# Designing an antibody Fv against a Streptomycetaceae carrier domain

An arginine on a helix of the target, a carrier domain-containing protein from Streptomycetaceae, meets both chains of this antibody Fv. Nothing here is measured: all structures and effects on binding are computed predictions.

Target sequence: MDVADRVTAVLVRMYRLAPESVLPDVPLYRLHIDSLALEELRLVLEDELRIDLEDVRLTSRSTVRELMDAVCAKTATV

Starting design: VH: QVQLVQSGAEVKKPGASVKVSCKASGYTFTDYNINWVRQAPGQGLEWMGEILPSNGEAYYDEKFQGRVTMTRDTSISTAYMELSRLRSDDTAVYYCARGGDKFDLSFYYWGQGTTVTVSS VL: DIQMTQSPSFLSASVGDRVTITCRASQSIYYVLAWYQQKPEKAPKRLIYKASSLQSGVPSRFSGSGSGTEFTLTISSLQPEDFATYYCQQSYSTSFTFGQGTKLEIK

Predicted complex (target, then binder):
Amino acid sequence: MDVADRVTAVLVRMYRLAPESVLPDVPLYRLHIDSLALEELRLVLEDELRIDLEDVRLTSRSTVRELMDAVCAKTATV
Amino acid sequence: QVQLVQSGAEVKKPGASVKVSCKASGYTFTDYNINWVRQAPGQGLEWMGEILPSNGEAYYDEKFQGRVTMTRDTSISTAYMELSRLRSDDTAVYYCARGGDKFDLSFYYWGQGTTVTVSS
Amino acid sequence: DIQMTQSPSFLSASVGDRVTITCRASQSIYYVLAWYQQKPEKAPKRLIYKASSLQSGVPSRFSGSGSGTEFTLTISSLQPEDFATYYCQQSYSTSFTFGQGTKLEIK
């Protein structure tokens, strides 16, 4: 399972999203992922993917693509 | 029976501000974003921004950034849109709108519209 | 912003005609496209969402198709109540944008 599929699975599970709504240029806040929820998501992704997202700048205005790219960059260094 | 009922028509002078209300009923107000759309006379539809009623965060189209403020009062299930430093080309009908379900990104439910006229 | 271009801007047709309105996006919006009908002094009414899903209560003579950058609203047999202005809307990106509208008039 590639990283994008794993991130999608986390989003679907945590926020009860329809998988088809997880589209690249949708901003996270439209999936009802506000700033608090985003901090929770960061921790879950760090734990499940064994990566460090501390220096990744993401906000609720960030798109799904921006989230995917940031996570992919961190998993590629392993 | 989802309903969005807006405040009445307004006549304003250039430089003033207007605050339009949108009272929601028939659903859990905090579960759905409220969007604001305007339409100048004889013109098309223009999205202005949206508010997340659960936490009050608002997101504006760039052309309105700095002039528009969207707020809400969850105790009365009401959203507000305030537009400042009004110009004559802000004359329009202003609508609030909501999706059909929580993750619906287009607008099934619409308020009746609020006419704002800006004239000297 | 994603620009939405409708064609035609103006359409004259007769009751019973089949009518097709096209909406083109400046970049892919996948299926995140809605169609609205608007009559004078009324709020828009959603006809189609997700490109091809018919809103409940909308007559089956309305249909939507397309994905990516090109989308079509079809009215298979025009009725007198269908003379209105039609708008497409993308809600895929950060700023929602509408097409400029298609005014459909009686011939």

Numbering is sequential along each chain. That arginine, target Arg30, starts out salt-bridged to VH Glu50, hydrogen-bonded to the CDR-L3 backbone and flanked by VH Leu105 and VL Phe96. The starting design serves as the first lead.

## VL Tyr31Leu, Ser91Ala and Phe96Tyr

What is the predicted effect of these substitutions on binding?

Negative. In the current lead, VL Tyr31 of CDR-L1 lies against target Glu20 and Leu23 and hydrogen-bonds to the Glu20 backbone. VL Phe96 rests on target Arg30, which VL Ser91 grazes. The variant cannot be placed reliably, so its contacts are unknown, and it is set aside.

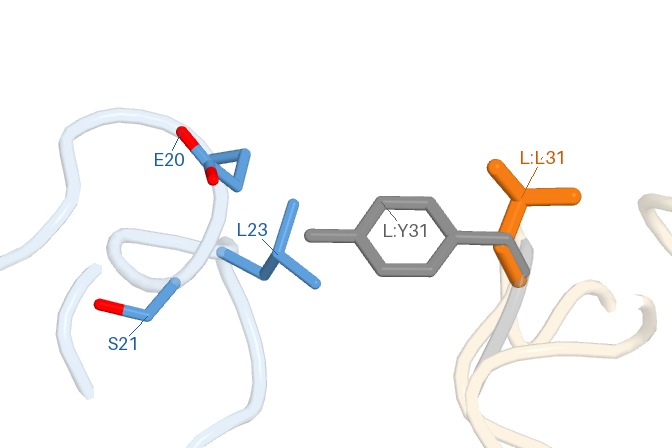
VL Tyr31Leu near target Glu20, Ser21 and Leu23, with the old side chain gray, the new one orange and target residues blue. Here and below, any dashes link polar atoms that lie close in one sampled model; a bond that most other predictions lack is treated as absent in the text.

## VH Glu57Ile, VL Tyr31Phe and VL Ser93Gly

Does this combination hurt or help binding?

It is predicted to hurt badly, and the lead stands. It removes an acid near target Asp34, Ser35 and Ser60, deletes the VL Tyr31 hydroxyl, and may loosen backbone that bonds to target Arg30. With no trustworthy pose, the cause remains open.

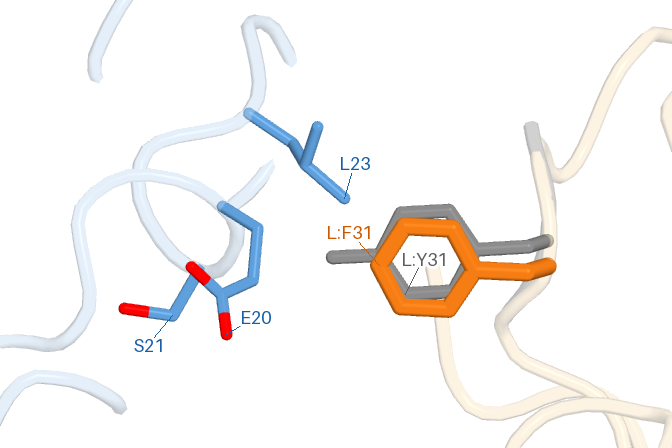
VL Tyr31Phe beside target Glu20, Ser21 and Leu23.

## VH Leu52Ile and Gly99Lys

In what direction, if any, would this pair move binding?

Downward, by prediction, so neither is kept. VH Leu52 in CDR-H2 leans on target Tyr29, while VH Gly99 in CDR-H3 makes no lasting contact. Either substitution might distort its loop, but the variant's placement is too uncertain to tell.

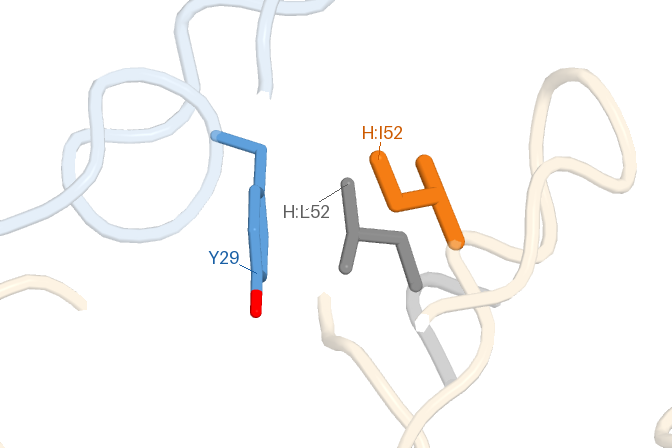
VH Leu52Ile next to target Tyr29.

## VH Leu52Gly, VL Ser93Thr and VL Ser95Asn

What is the consequence of this variant for binding?

Predicted binding is essentially unaltered, and the lead stays. VH Gly52 gives up the contact with target Tyr29. VL Thr93 keeps the backbone hydrogen bond to target Arg30, and VL Asn95 only brushes that arginine, as serine does. The leucine's packing appears dispensable in this setting.

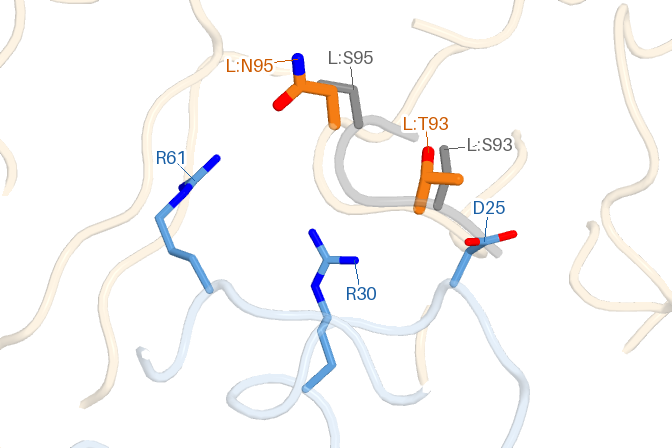
VL Ser93Thr and Ser95Asn with target Asp25, Arg30 and Arg61.

## VH Ser54Arg, VL Tyr31Phe and VL Phe96Ile

What do these substitutions do to the interaction?

They tighten it greatly in the model, and this variant becomes the current lead. VH Ser54 has no steady partner, whereas the longer, positive arginine forms a salt bridge with target Asp34. VL Phe31 loses the tyrosine's hydrogen bond but still covers target Glu20 and Leu23, and VL Ile96 stays against target Arg30.

Elsewhere, VH Asn33 engages target His32 and the Tyr29 backbone, and the VH Asp31 backbone bonds to His32, while VH Glu50 loses its hydrogen bond to Tyr29. The new salt bridge is a plausible contributor, though it is not tested alone.

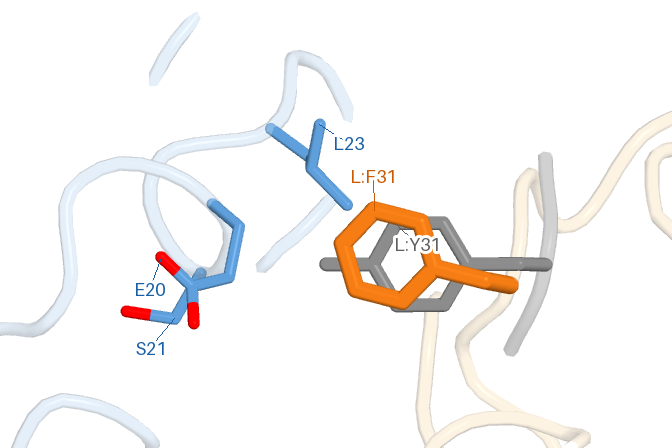
VL Tyr31Phe with target Glu20, Ser21 and Leu23.

## VH Asn33Leu, Arg54Ser and Phe103Ile

Would you expect this set to destabilise the complex?

Yes, the complex is predicted to be less stable, and the lead holds. VH Leu33 in CDR-H1 touches target Arg30 but cannot make asparagine's hydrogen bond to the Tyr29 backbone. VH Ser54 forfeits the bridge to target Asp34. With isoleucine, VH position 103 shifts from target Arg16, Leu17 and Ala18 to Leu17, Leu31 and His32. The lost polar contacts may outweigh hydrogen bonds gained elsewhere.

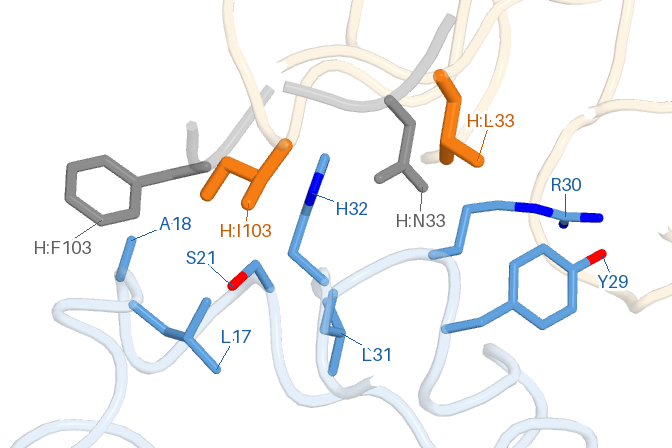
VH Phe103Ile and Asn33Leu among target Leu17, Tyr29, Arg30, Leu31 and His32.

## VH Tyr32Trp and Phe103Gly

What effect is this pair predicted to have on binding?

Positive. Both substitutions are carried forward. VH Trp32 only skims target His32, like the tyrosine before it, and VH Gly103 abandons packing against target Arg16, Leu17 and Ala18, so the direct contacts do not explain the gain. The loops may settle differently: VH Asn33 gains a hydrogen bond to target His32 as VH Asp31 loses one, and VH Leu105 reaches target Val26.

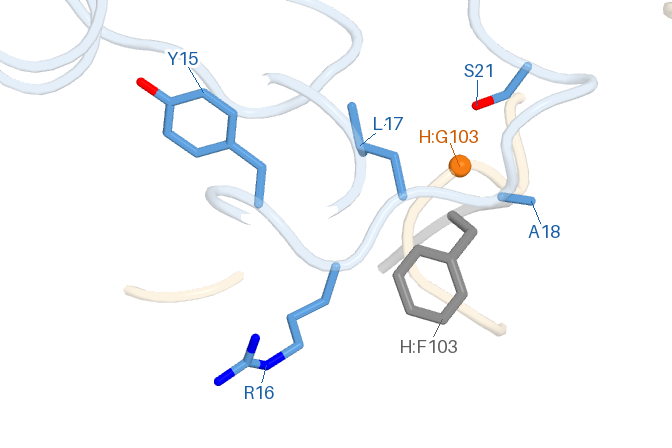
VH Phe103Gly near target Arg16, Leu17, Ala18 and Ser21.

## VL Tyr30Arg, Lys50Arg and Tyr92Gly

Do these substitutions help binding or hurt it?

Neither, according to the prediction, and they are not kept. VL Arg30 retains contact with target Pro24 but not Leu23, and VL Arg50 preserves the salt bridge to target Glu20. VL Gly92 sheds the tyrosine's packing and hydrogen bonds around target Asp25 and Val26. New contacts may compensate, as VL Val32 meets target Leu23 and VL Thr94 pairs backbones with target Asp25.

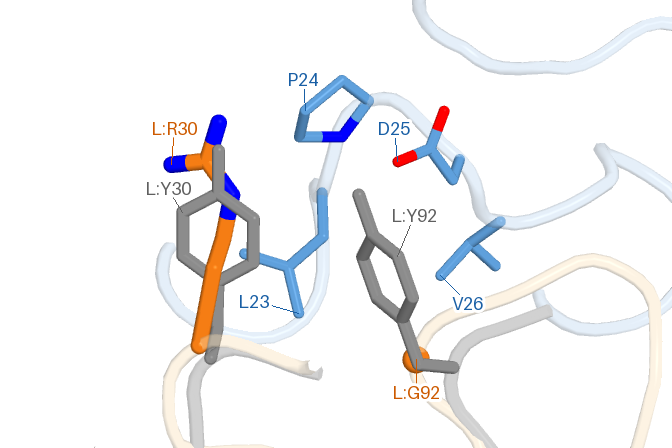
VL Tyr92Gly and Tyr30Arg along target Leu23, Pro24, Asp25 and Val26.

## VH Asn33Leu and VL Phe31Tyr

Which way, if at all, would these two move binding?

Sharply downward in the model, leaving the lead in place. VH Leu33 trades hydrogen bonds to target His32 and the Tyr29 backbone for packing against Tyr29 and Arg30. VL Tyr31 adds bonds to the backbone of target Glu20 and Ser21, but VH Asn55 releases target Asp34 and Ser35. A second setback involving leucine suggests that VH position 33 needs its polar amide.

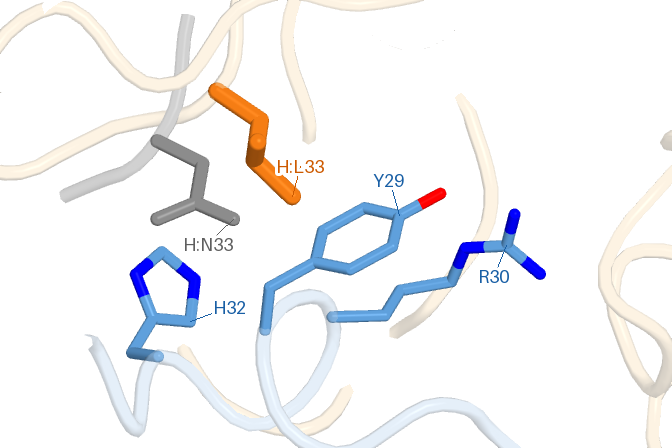
VH Asn33Leu beside target Tyr29, Arg30 and His32.

## VH Asn33Phe, VH Leu52Ile and VL Ile96Phe

How would you sum up this variant's binding?

Greatly reduced, by prediction, so it is dropped. VH Phe33 contacts target Tyr29, Arg30 and His32 without asparagine's hydrogen bonds. VH Ile52 keeps target Tyr29 but loses Asp34, while VL Phe96 still meets target Arg30. The VH Arg54 salt bridge also breaks. Nonpolar bulk seems a poor replacement for this polar network.

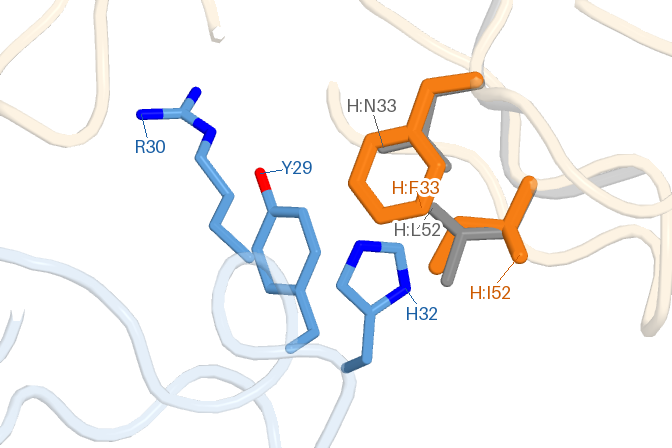
VH Asn33Phe and Leu52Ile with target Tyr29, Arg30 and His32, the old binder overlaid on the new pose.

## VL Tyr30Ile, Phe31Arg and Ser91Asp

What happens to the interaction with these substitutions?

It is predicted to loosen severely, and the lead remains. VL Ile30 and Arg31 make no sustained contact where the aromatic rings cover target Glu20, Leu23 and Pro24. VL Asp91 keeps the backbone bond to target Arg30, but VH Arg54 loses its salt bridge. Uncovering the nonpolar patch at target Leu23 probably contributes.

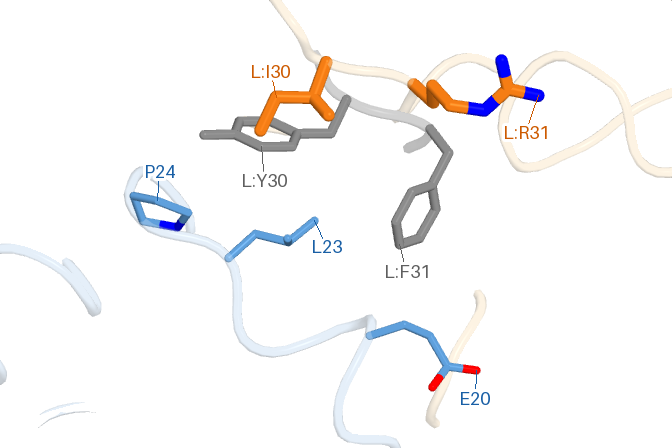
VL Tyr30Ile and Phe31Arg near target Glu20, Leu23 and Pro24.

## VH Glu57Arg and Lys102Asn

Is this pair likely to destabilise the complex?

Yes, strongly so in the model, and neither is retained. VH Glu57 hydrogen-bonds to the side chain and backbone of target Ser35. Arginine loses those bonds and brings positive charge close to target Arg61, where repulsion is likely. VH Asn102 also gives up lysine's contact with target His32, so the blame may be shared.

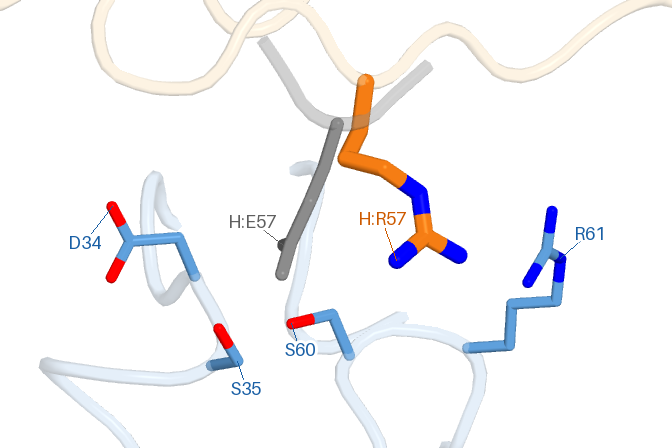
VH Glu57Arg among target Asp34, Ser35, Ser60 and Arg61.

## VH Glu57Tyr, Tyr59Trp and Lys102Asn

Briefly, what is this trio's predicted effect on binding?

Strongly negative, so the lead is unchanged. The substitutions replace the acid bonded to target Ser35, enlarge the ring against target Tyr29 and Arg61, and remove the lysine beside target His32. Crowding in CDR-H2 is conceivable, but no dependable structure emerges to show it.

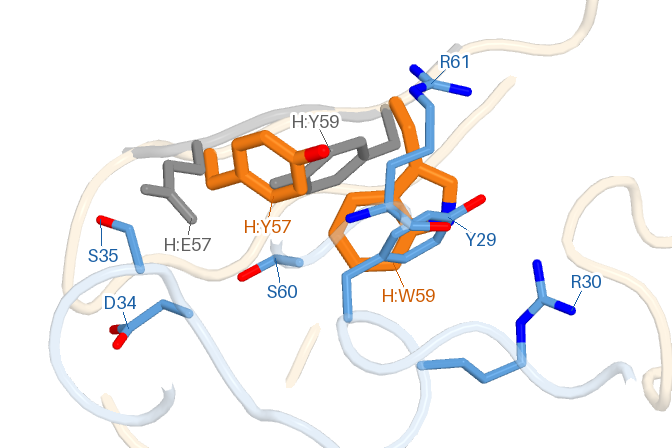
VH Tyr59Trp and Glu57Tyr near target Tyr29, Ser35 and Arg61, the variant overlaid on the earlier design's pose.

## VH Glu57Gln, Tyr59Val and Leu105Met

Is binding helped or hurt by this variant?

Predicted binding is hurt, and the variant is discarded. VH Gln57 keeps only the backbone hydrogen bond to target Ser35. VH Val59 still touches target Tyr29 and Arg61, and VH Met105 adds target Ser21 to its contacts with Val26 and Arg30. The weaker hold on Ser35 and the accompanying loss of the VH Arg54 salt bridge may explain the decline.

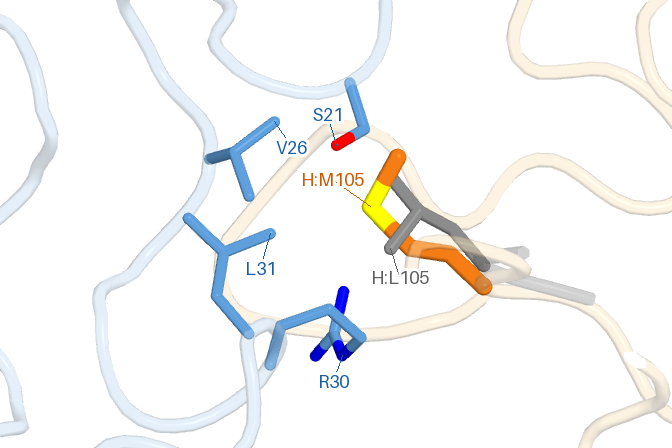
VH Leu105Met with target Ser21, Val26, Arg30 and Leu31.

## VH Tyr59Phe, VL Tyr30Met and VL Thr94Ala

In which direction, if any, does this combination move binding?

Upward, by prediction, making it the current lead. VH Phe59 stays against target Tyr29 and Arg61. VL Met30 keeps target Leu23 but not Pro24, and VL Ala94 keeps its backbone bond to target Arg30 but not to Tyr29. Other contacts lapse, and VH Glu57 sits near the like-charged target Asp34, so the contacts leave this improvement unexplained.

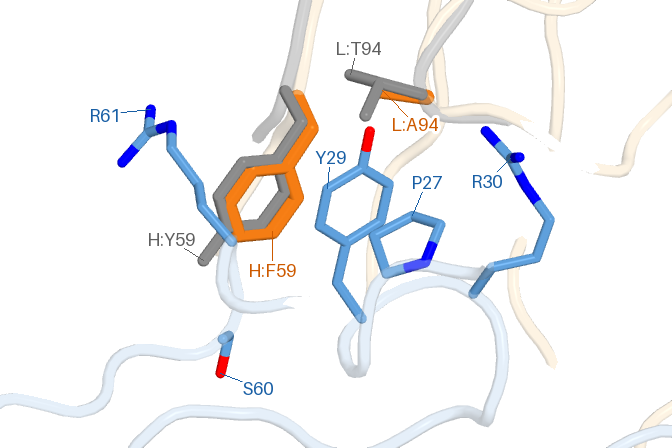
VL Thr94Ala and VH Tyr59Phe near target Tyr29, Arg30 and Arg61.

## The final design

This last lead is the best overall, with far better predicted binding than the start and a confidently modelled interface. It carries VH Tyr32Trp, Ser54Arg, Tyr59Phe and Phe103Gly, with VL Tyr30Met, Tyr31Phe, Thr94Ala and Phe96Ile.

Final sequence: VH: QVQLVQSGAEVKKPGASVKVSCKASGYTFTDWNINWVRQAPGQGLEWMGEILPRNGEAFYDEKFQGRVTMTRDTSISTAYMELSRLRSDDTAVYYCARGGDKGDLSFYYWGQGTTVTVSS VL: DIQMTQSPSFLSASVGDRVTITCRASQSIMFVLAWYQQKPEKAPKRLIYKASSLQSGVPSRFSGSGSGTEFTLTISSLQPEDFATYYCQQSYSASITFGQGTKLEIK

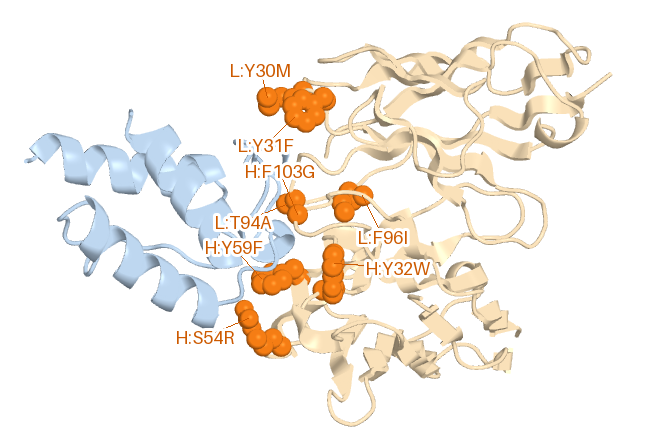
The whole final complex, with the target pale blue, the binder pale orange and side chains that differ from the start as orange spheres.

What does this target want from a binder?

The substitutions come in groups, so each preference is an inference. On VH, the predictions favor a polar network: a small amide at 33 for target His32 and the Tyr29 backbone, arginine at 54 for target Asp34, and glutamate at 57 for target Ser35. A ring at VH 59 suits target Tyr29 and Arg61 and needs no hydroxyl.

Around target Arg30, the favored designs keep the acid of VH Glu50, aliphatic side chains at VH 105 and VL 96, and backbone hydrogen bonds from VL 91, 93 and 94. They cover target Leu23 with nonpolar residues, notably VL Phe31, and offer target Glu20 a positive charge at VL 50. Large rings at VH 103 and VL 92 appear optional.

The predictions disfavor variants that put hydrophobic residues at VH 33, replace VH Glu57, break the salt bridge to target Asp34, or strip the packing from VL 30 and 31 together.